The target is D,D-heptose 1,7-bisphosphate phosphatase, a bacterial enzyme that helps make heptose sugars for the cell surface. The site spans helices with many charged side chains, a tyrosine-rich strand and the neighbouring loops.

Target sequence: MRRAVFLDRDGVLNSNIWNPATGAYESPLRPEQFELLPKVISALHLLQDDGYLLFLVSNQPNYAKGKATMRTLDAIHRRLETAMLEACISFAAYYYCLHHPLVTGDCFCRKPSPYFLLKARDLFALDLRQSWMIGDRQTDIECGLAAGARTIGIGALFPPAAEADHIAADLWQAAQIIVRDLNS

The starting design is a 65-residue minibinder: MRYEMRSAPMIEKNADGNYVVELSAARRRDDGGTWEPEPLSDEEADRKTFSDVEDAFDELERLLQ

Every structure and outcome here comes from computation, and nothing was measured at the bench. Each mutant is made from the incumbent, the best design so far, and a mutation is carried forward only if it beats that design. Mutations are always in the binder.

## Mutant 1: R6→Q

R6→Q, in the binder's first strand, comes out level with the starting design in the prediction. Arginine and glutamine both rest against target F108, which suggests that this contact needs no positive charge. R6 stays.

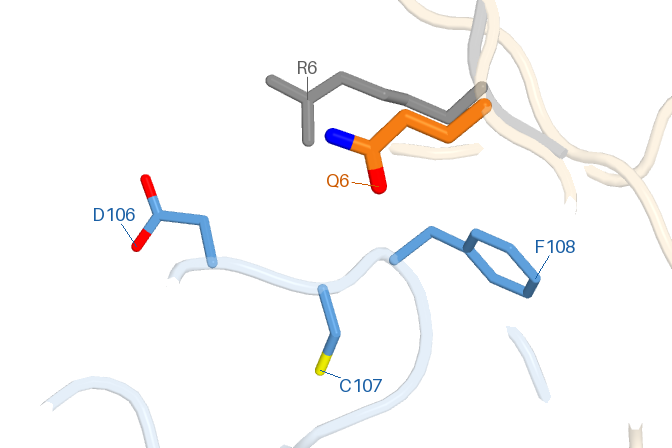
R6→Q beside target D106, C107 and F108, with the old side chain in gray, the new one in orange and target residues in blue. The close-ups each come from a single predicted structure, whose polar contacts are dashed; the text counts only contacts that most of the models share.

## Mutant 2: T34→V

The loop mutation T34→V comes out ahead in the prediction. Both residues touch target P114, but valine has a methyl where threonine has a hydroxyl, and probably makes a better partner for the nonpolar proline ring. Elsewhere, binder E54 gains contact with target R71. The V34 design becomes the incumbent.

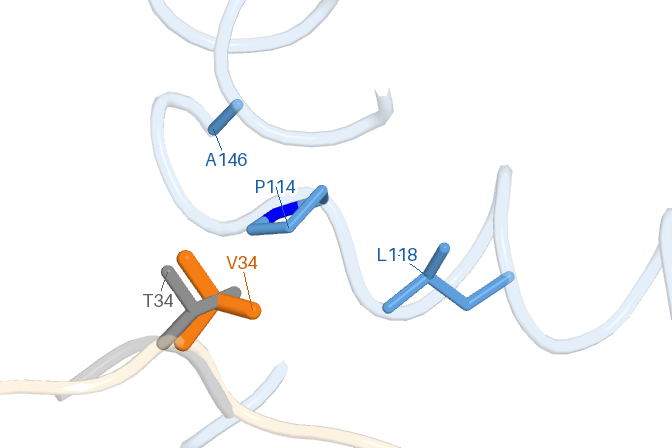
T34→V with target P114, L118 and A146.

## Mutant 3: S7→R

The prediction hardly moves for S7→R. Either side chain at this first-strand position only grazes target F108, so arginine seems to have little to work with. Binder Y19 gains a hydrogen bond to target R78, while binder E22 loses its salt bridge to target K119. Serine is kept.

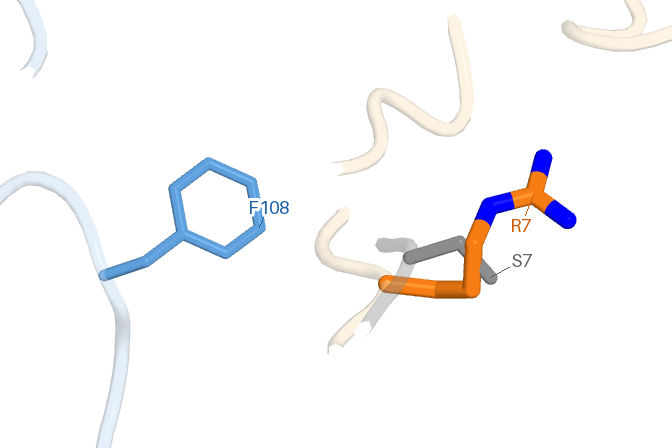
S7→R near target F108.

## Mutant 4: M10→L

With M10→L, also in the first strand, the design moves ahead in the prediction. Methionine lies against target F108, C109 and F116. Leucine trades C109 for Y115, and its compact, branched shape may fit these aromatic rings better than flexible methionine does.

Farther along, binder K13 settles against target Y94 and forms a backbone hydrogen bond with it, and binder A15 meets target A92. L10 joins V34 in the incumbent.

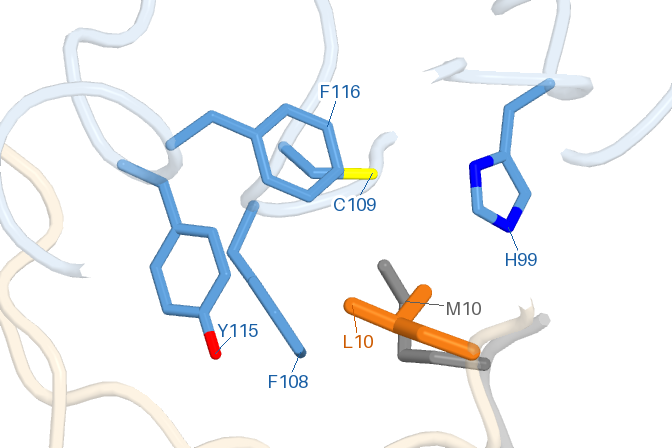
M10→L among target F108, C109, Y115 and F116.

## Mutant 5: F57→W

F57→W, on the binder's helix, comes out behind in the prediction. Phenylalanine touches target Y63, M70 and L98, whereas tryptophan keeps Y63 and M70 but loses L98. The larger ring system may be unable to sit in the same way, and F57 remains.

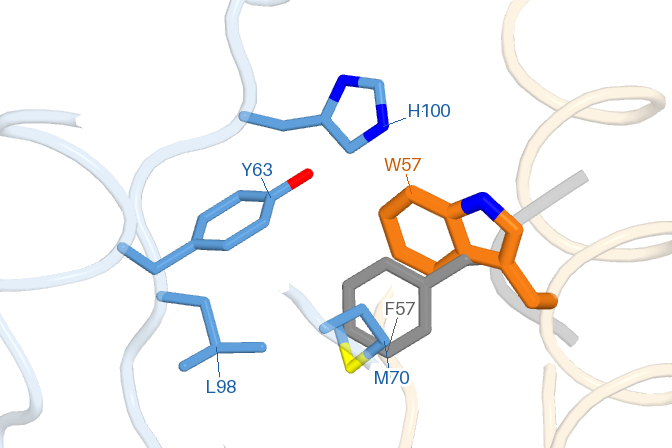
F57→W with target Y63, M70 and L98.

## Mutant 6: V53→K

The prediction puts the helix mutation V53→K behind the incumbent. Valine simply rests against target D74. Lysine makes a salt bridge with it, but also brings a positive charge close to target R78, and that repulsion may outweigh the new pairing.

Other contacts shift too. Binder E36 gains a salt bridge to target R121, for example, while binder L10 loses target F108 and Y115, so the cause need not be local. V53 stays.

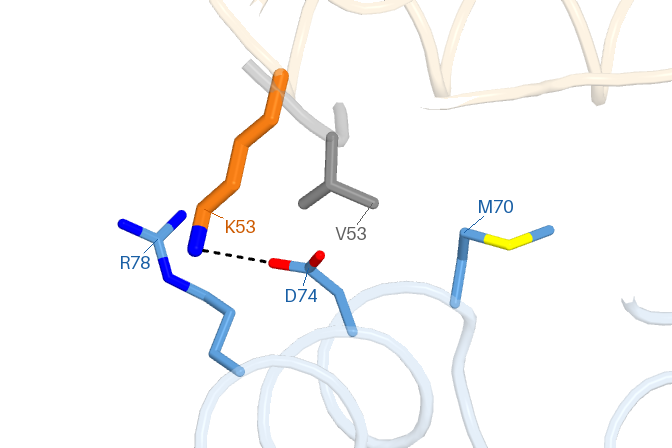
V53→K beside target M70, D74 and R78.

## Mutant 7: R6→K

R6→K ends in a predicted tie. Lysine reproduces what arginine does in this incumbent, lying against target F108 and donating a hydrogen bond to the backbone of target D106. Binder A15 slips off target A92 at no evident cost. The incumbent is unchanged.

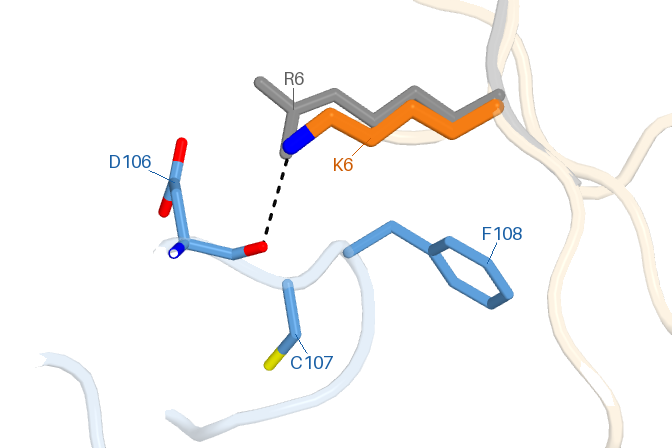
R6→K with target D106, C107 and F108.

## Mutant 8: L10→F

L10→F falls behind in the prediction. Phenylalanine keeps target F108 and F116 but exchanges Y115 for C109. Binder K13 also loses its contact with target H77 and its backbone hydrogen bond to target Y94, and binder A15 leaves target A92. The bulkier side chain may be nudging the first strand out of place. Leucine is retained.

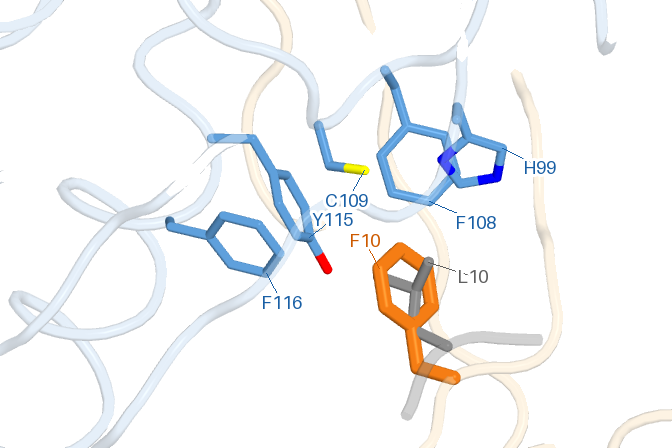
L10→F among target F108, C109, Y115 and F116.

## Mutant 9: W35→L

W35→L, in a binder loop, comes out far behind in the prediction. Leucine still touches target F108, but presumably cannot replace the broad, flat surface of tryptophan. Binder R6 loses its hydrogen bond to target D106, and binder L10 and A15 part from target F116 and A92, respectively. Tryptophan may therefore help seat the whole binder, and it stays.

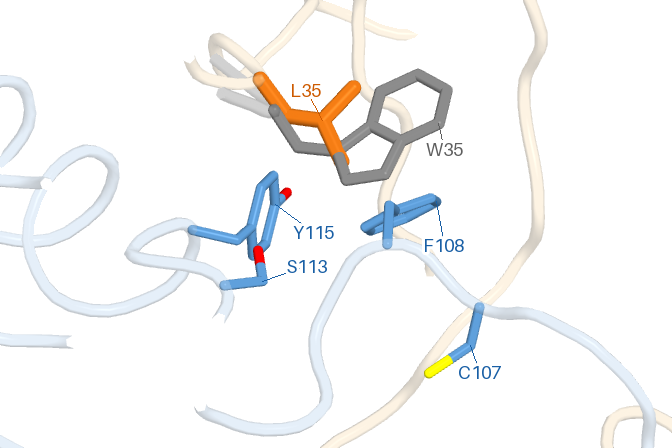
W35→L beside target C107, F108, S113 and Y115.

## Mutant 10: K13→Y

In the first strand, K13→Y pulls ahead in the prediction. Lysine forms salt bridges with target D74 and E81 and touches H77 and Y94, but sits near the like charge of target R78. Tyrosine gives up the salt bridges, hydrogen-bonds to D74 and nestles among target D74, H77, R78, Y94 and Y96. The backbone bond to Y94 survives.

Binder G17 and Y19 now hydrogen-bond to target R78, although a few contacts go, including that of binder L10 with target Y115. Broader packing and relief from charge repulsion plausibly explain the gain. The incumbent now carries L10, Y13 and V34.

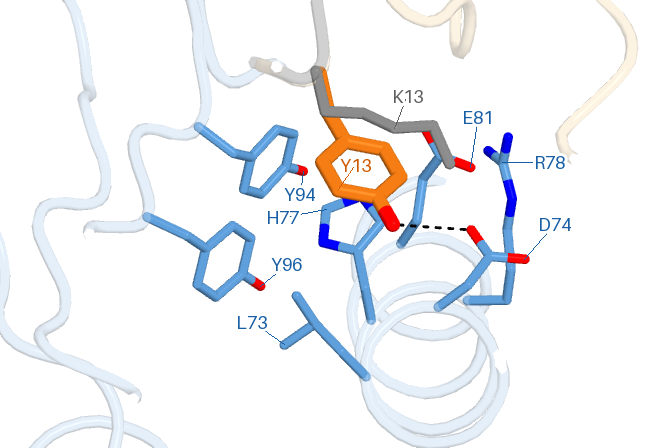
K13→Y with target D74, H77, R78, E81, Y94 and Y96.

## Mutant 11: R6→V

R6→V keeps pace with the new incumbent in the prediction. Valine maintains contact with target F108, but its side chain cannot hydrogen-bond to the backbone of target D106. That bond appears to be dispensable. With nothing gained, R6 stays.

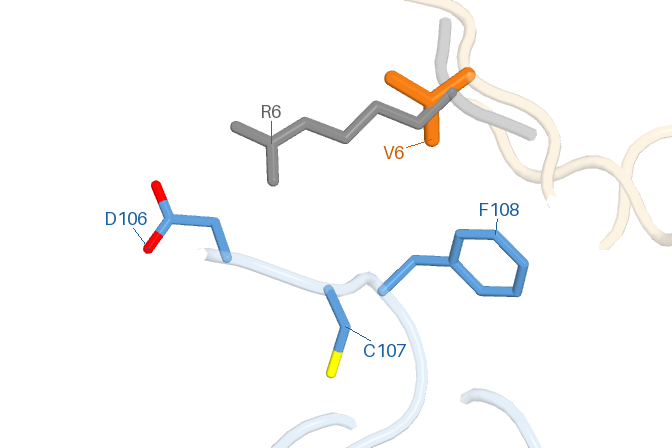
R6→V near target D106, C107 and F108.

## Mutant 12: Y13→F

The prediction scarcely separates Y13→F from the incumbent. Removing the hydroxyl removes the hydrogen bond to target D74, and the contacts with target R78 and Y94 go too, backbone bond included. The ring still lies against target D74, H77 and Y96 and now reaches L73, while the binder's helix picks up contacts. This suggests that the ring matters more than its hydroxyl. Y13 is kept.

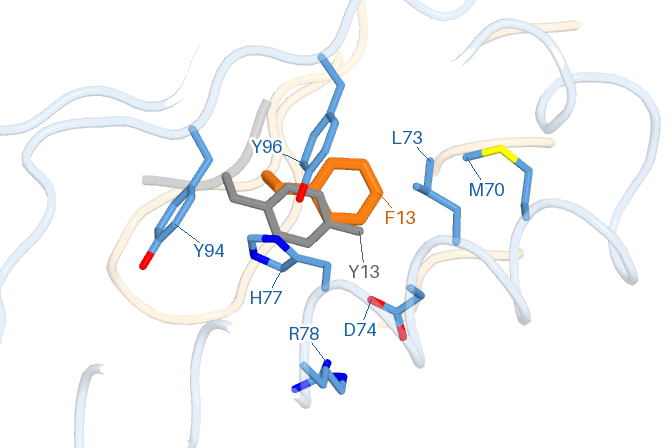
Y13→F among target L73, D74, H77, R78, Y94 and Y96.

## Mutant 13: F57→L

F57→L comes out about even in the prediction. In this incumbent, phenylalanine rests on target K67, M70 and R71, and leucine holds on to K67 and M70. A smaller nonpolar side chain seems sufficient here, whereas the larger tryptophan falls behind in an earlier background. F57 remains.

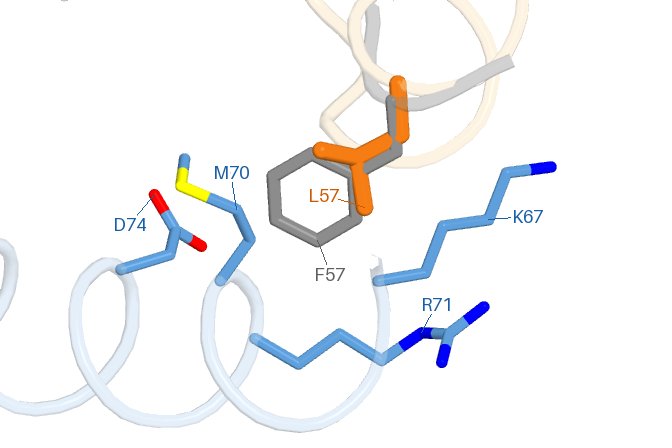
F57→L beside target K67, M70 and R71.

## Mutant 14: L10→H

For L10→H, the prediction is a draw. Histidine keeps leucine's contacts with target F108 and F116 and adds C109. Methionine and phenylalanine touch those same residues yet trail leucine, so the contacts alone do not explain the difference. Those comparisons also predate binder Y13, which may matter. L10 stays.

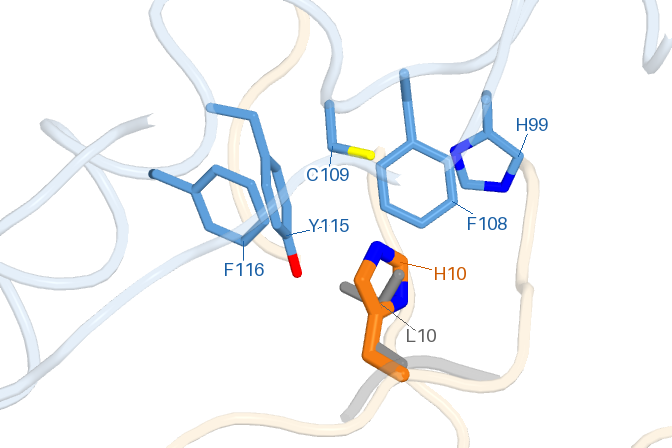
L10→H with target F108, C109, Y115 and F116.

## Mutant 15: S7→F

S7→F lands neither ahead nor behind in the prediction. Even a large ring only brushes target F108, supporting the idea that this position is peripheral. Binder R6 loses its hydrogen bond to target D106 without an apparent penalty. The mutation is not carried forward.

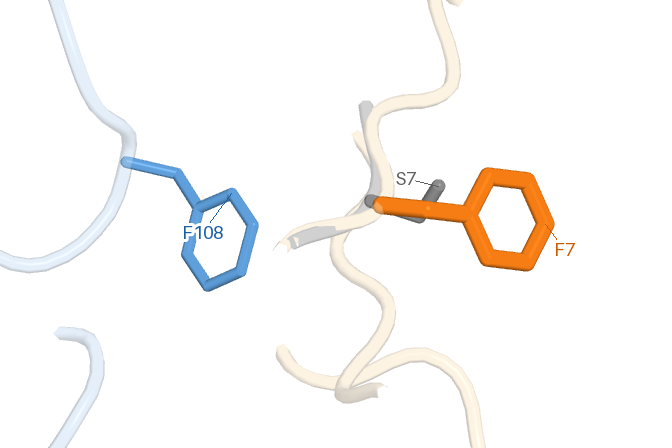
S7→F near target F108.

## Mutant 16: W35→T

W35→T drops far behind in the prediction. Threonine still reaches target F108, but it is small and polar, and binder R6 loses its own contact with that ring. As with leucine, merely touching F108 seems a poor substitute for covering it with a large aromatic group. W35 is retained.

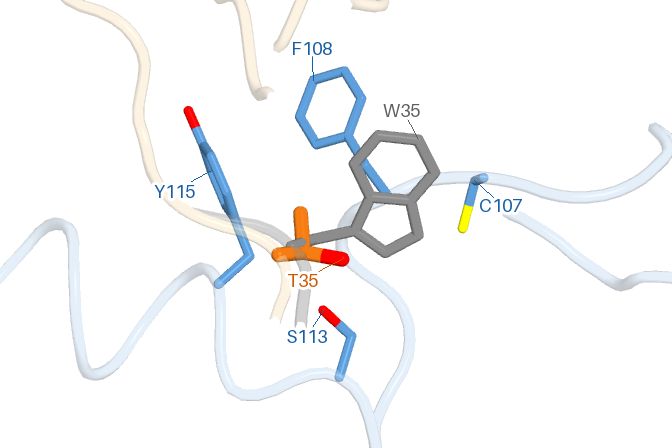
W35→T with target C107, F108, S113 and Y115.

## Mutant 17: V53→W

V53→W comes out on a par with the incumbent in the prediction. Tryptophan extends beyond target D74 to M70 and R71, but binder Y13 stops packing against D74 and binder F57 loses R71. The new ring may mostly take over surface that its neighbours already cover. V53 stays.

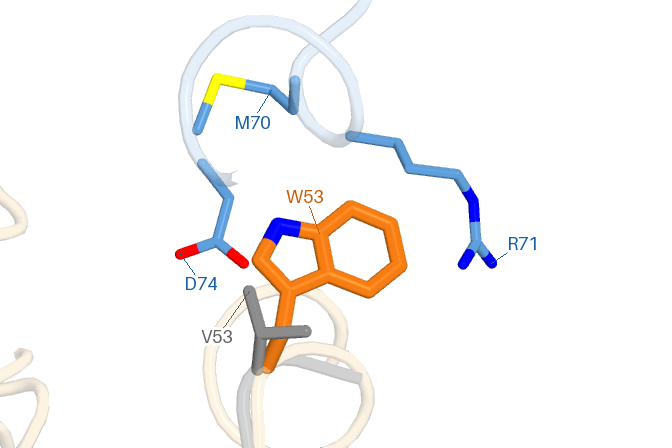
V53→W beside target M70, R71 and D74.

## The resulting design

The best design overall is mutant 10, which carries M10→L + K13→Y + T34→V. It comes out far ahead of the starting design in the prediction, and its interface is modelled with confidence.

Final sequence: MRYEMRSAPLIEYNADGNYVVELSAARRRDDGGVWEPEPLSDEEADRKTFSDVEDAFDELERLLQ

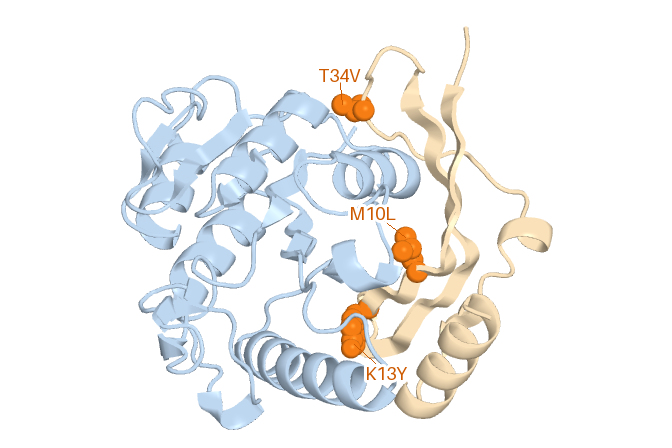
The whole final complex, with the target in pale blue, the binder in pale orange and the side chains changed by M10→L + K13→Y + T34→V as orange spheres.

## What this target wants

The predictions favor a binder that covers two patches. Around target F108, P114, Y115 and F116, they favor mainly nonpolar packing. Binder position 35 is the most sensitive one tested and calls for tryptophan. Valine is preferred to threonine at 34, and leucine suits 10, with histidine tolerated. Binder E12 and E22 border this patch with salt bridges to target K119, though no mutant tests them.

Around target D74, H77, R78 and Y96, the predictions favor an uncharged aromatic ring at binder position 13, either tyrosine or phenylalanine. On the binder's helix nearby, position 53 accepts valine or tryptophan, and 57 accepts phenylalanine or leucine against target M70.

The choices to avoid in the binder are a smaller residue at 35, methionine or phenylalanine at 10, tryptophan at 57, and lysine at 13 or 53, where a salt bridge to target D74 brings a like charge close to target R78. Binder positions 6 and 7 tolerate every substitution tried, but none improves predicted binding.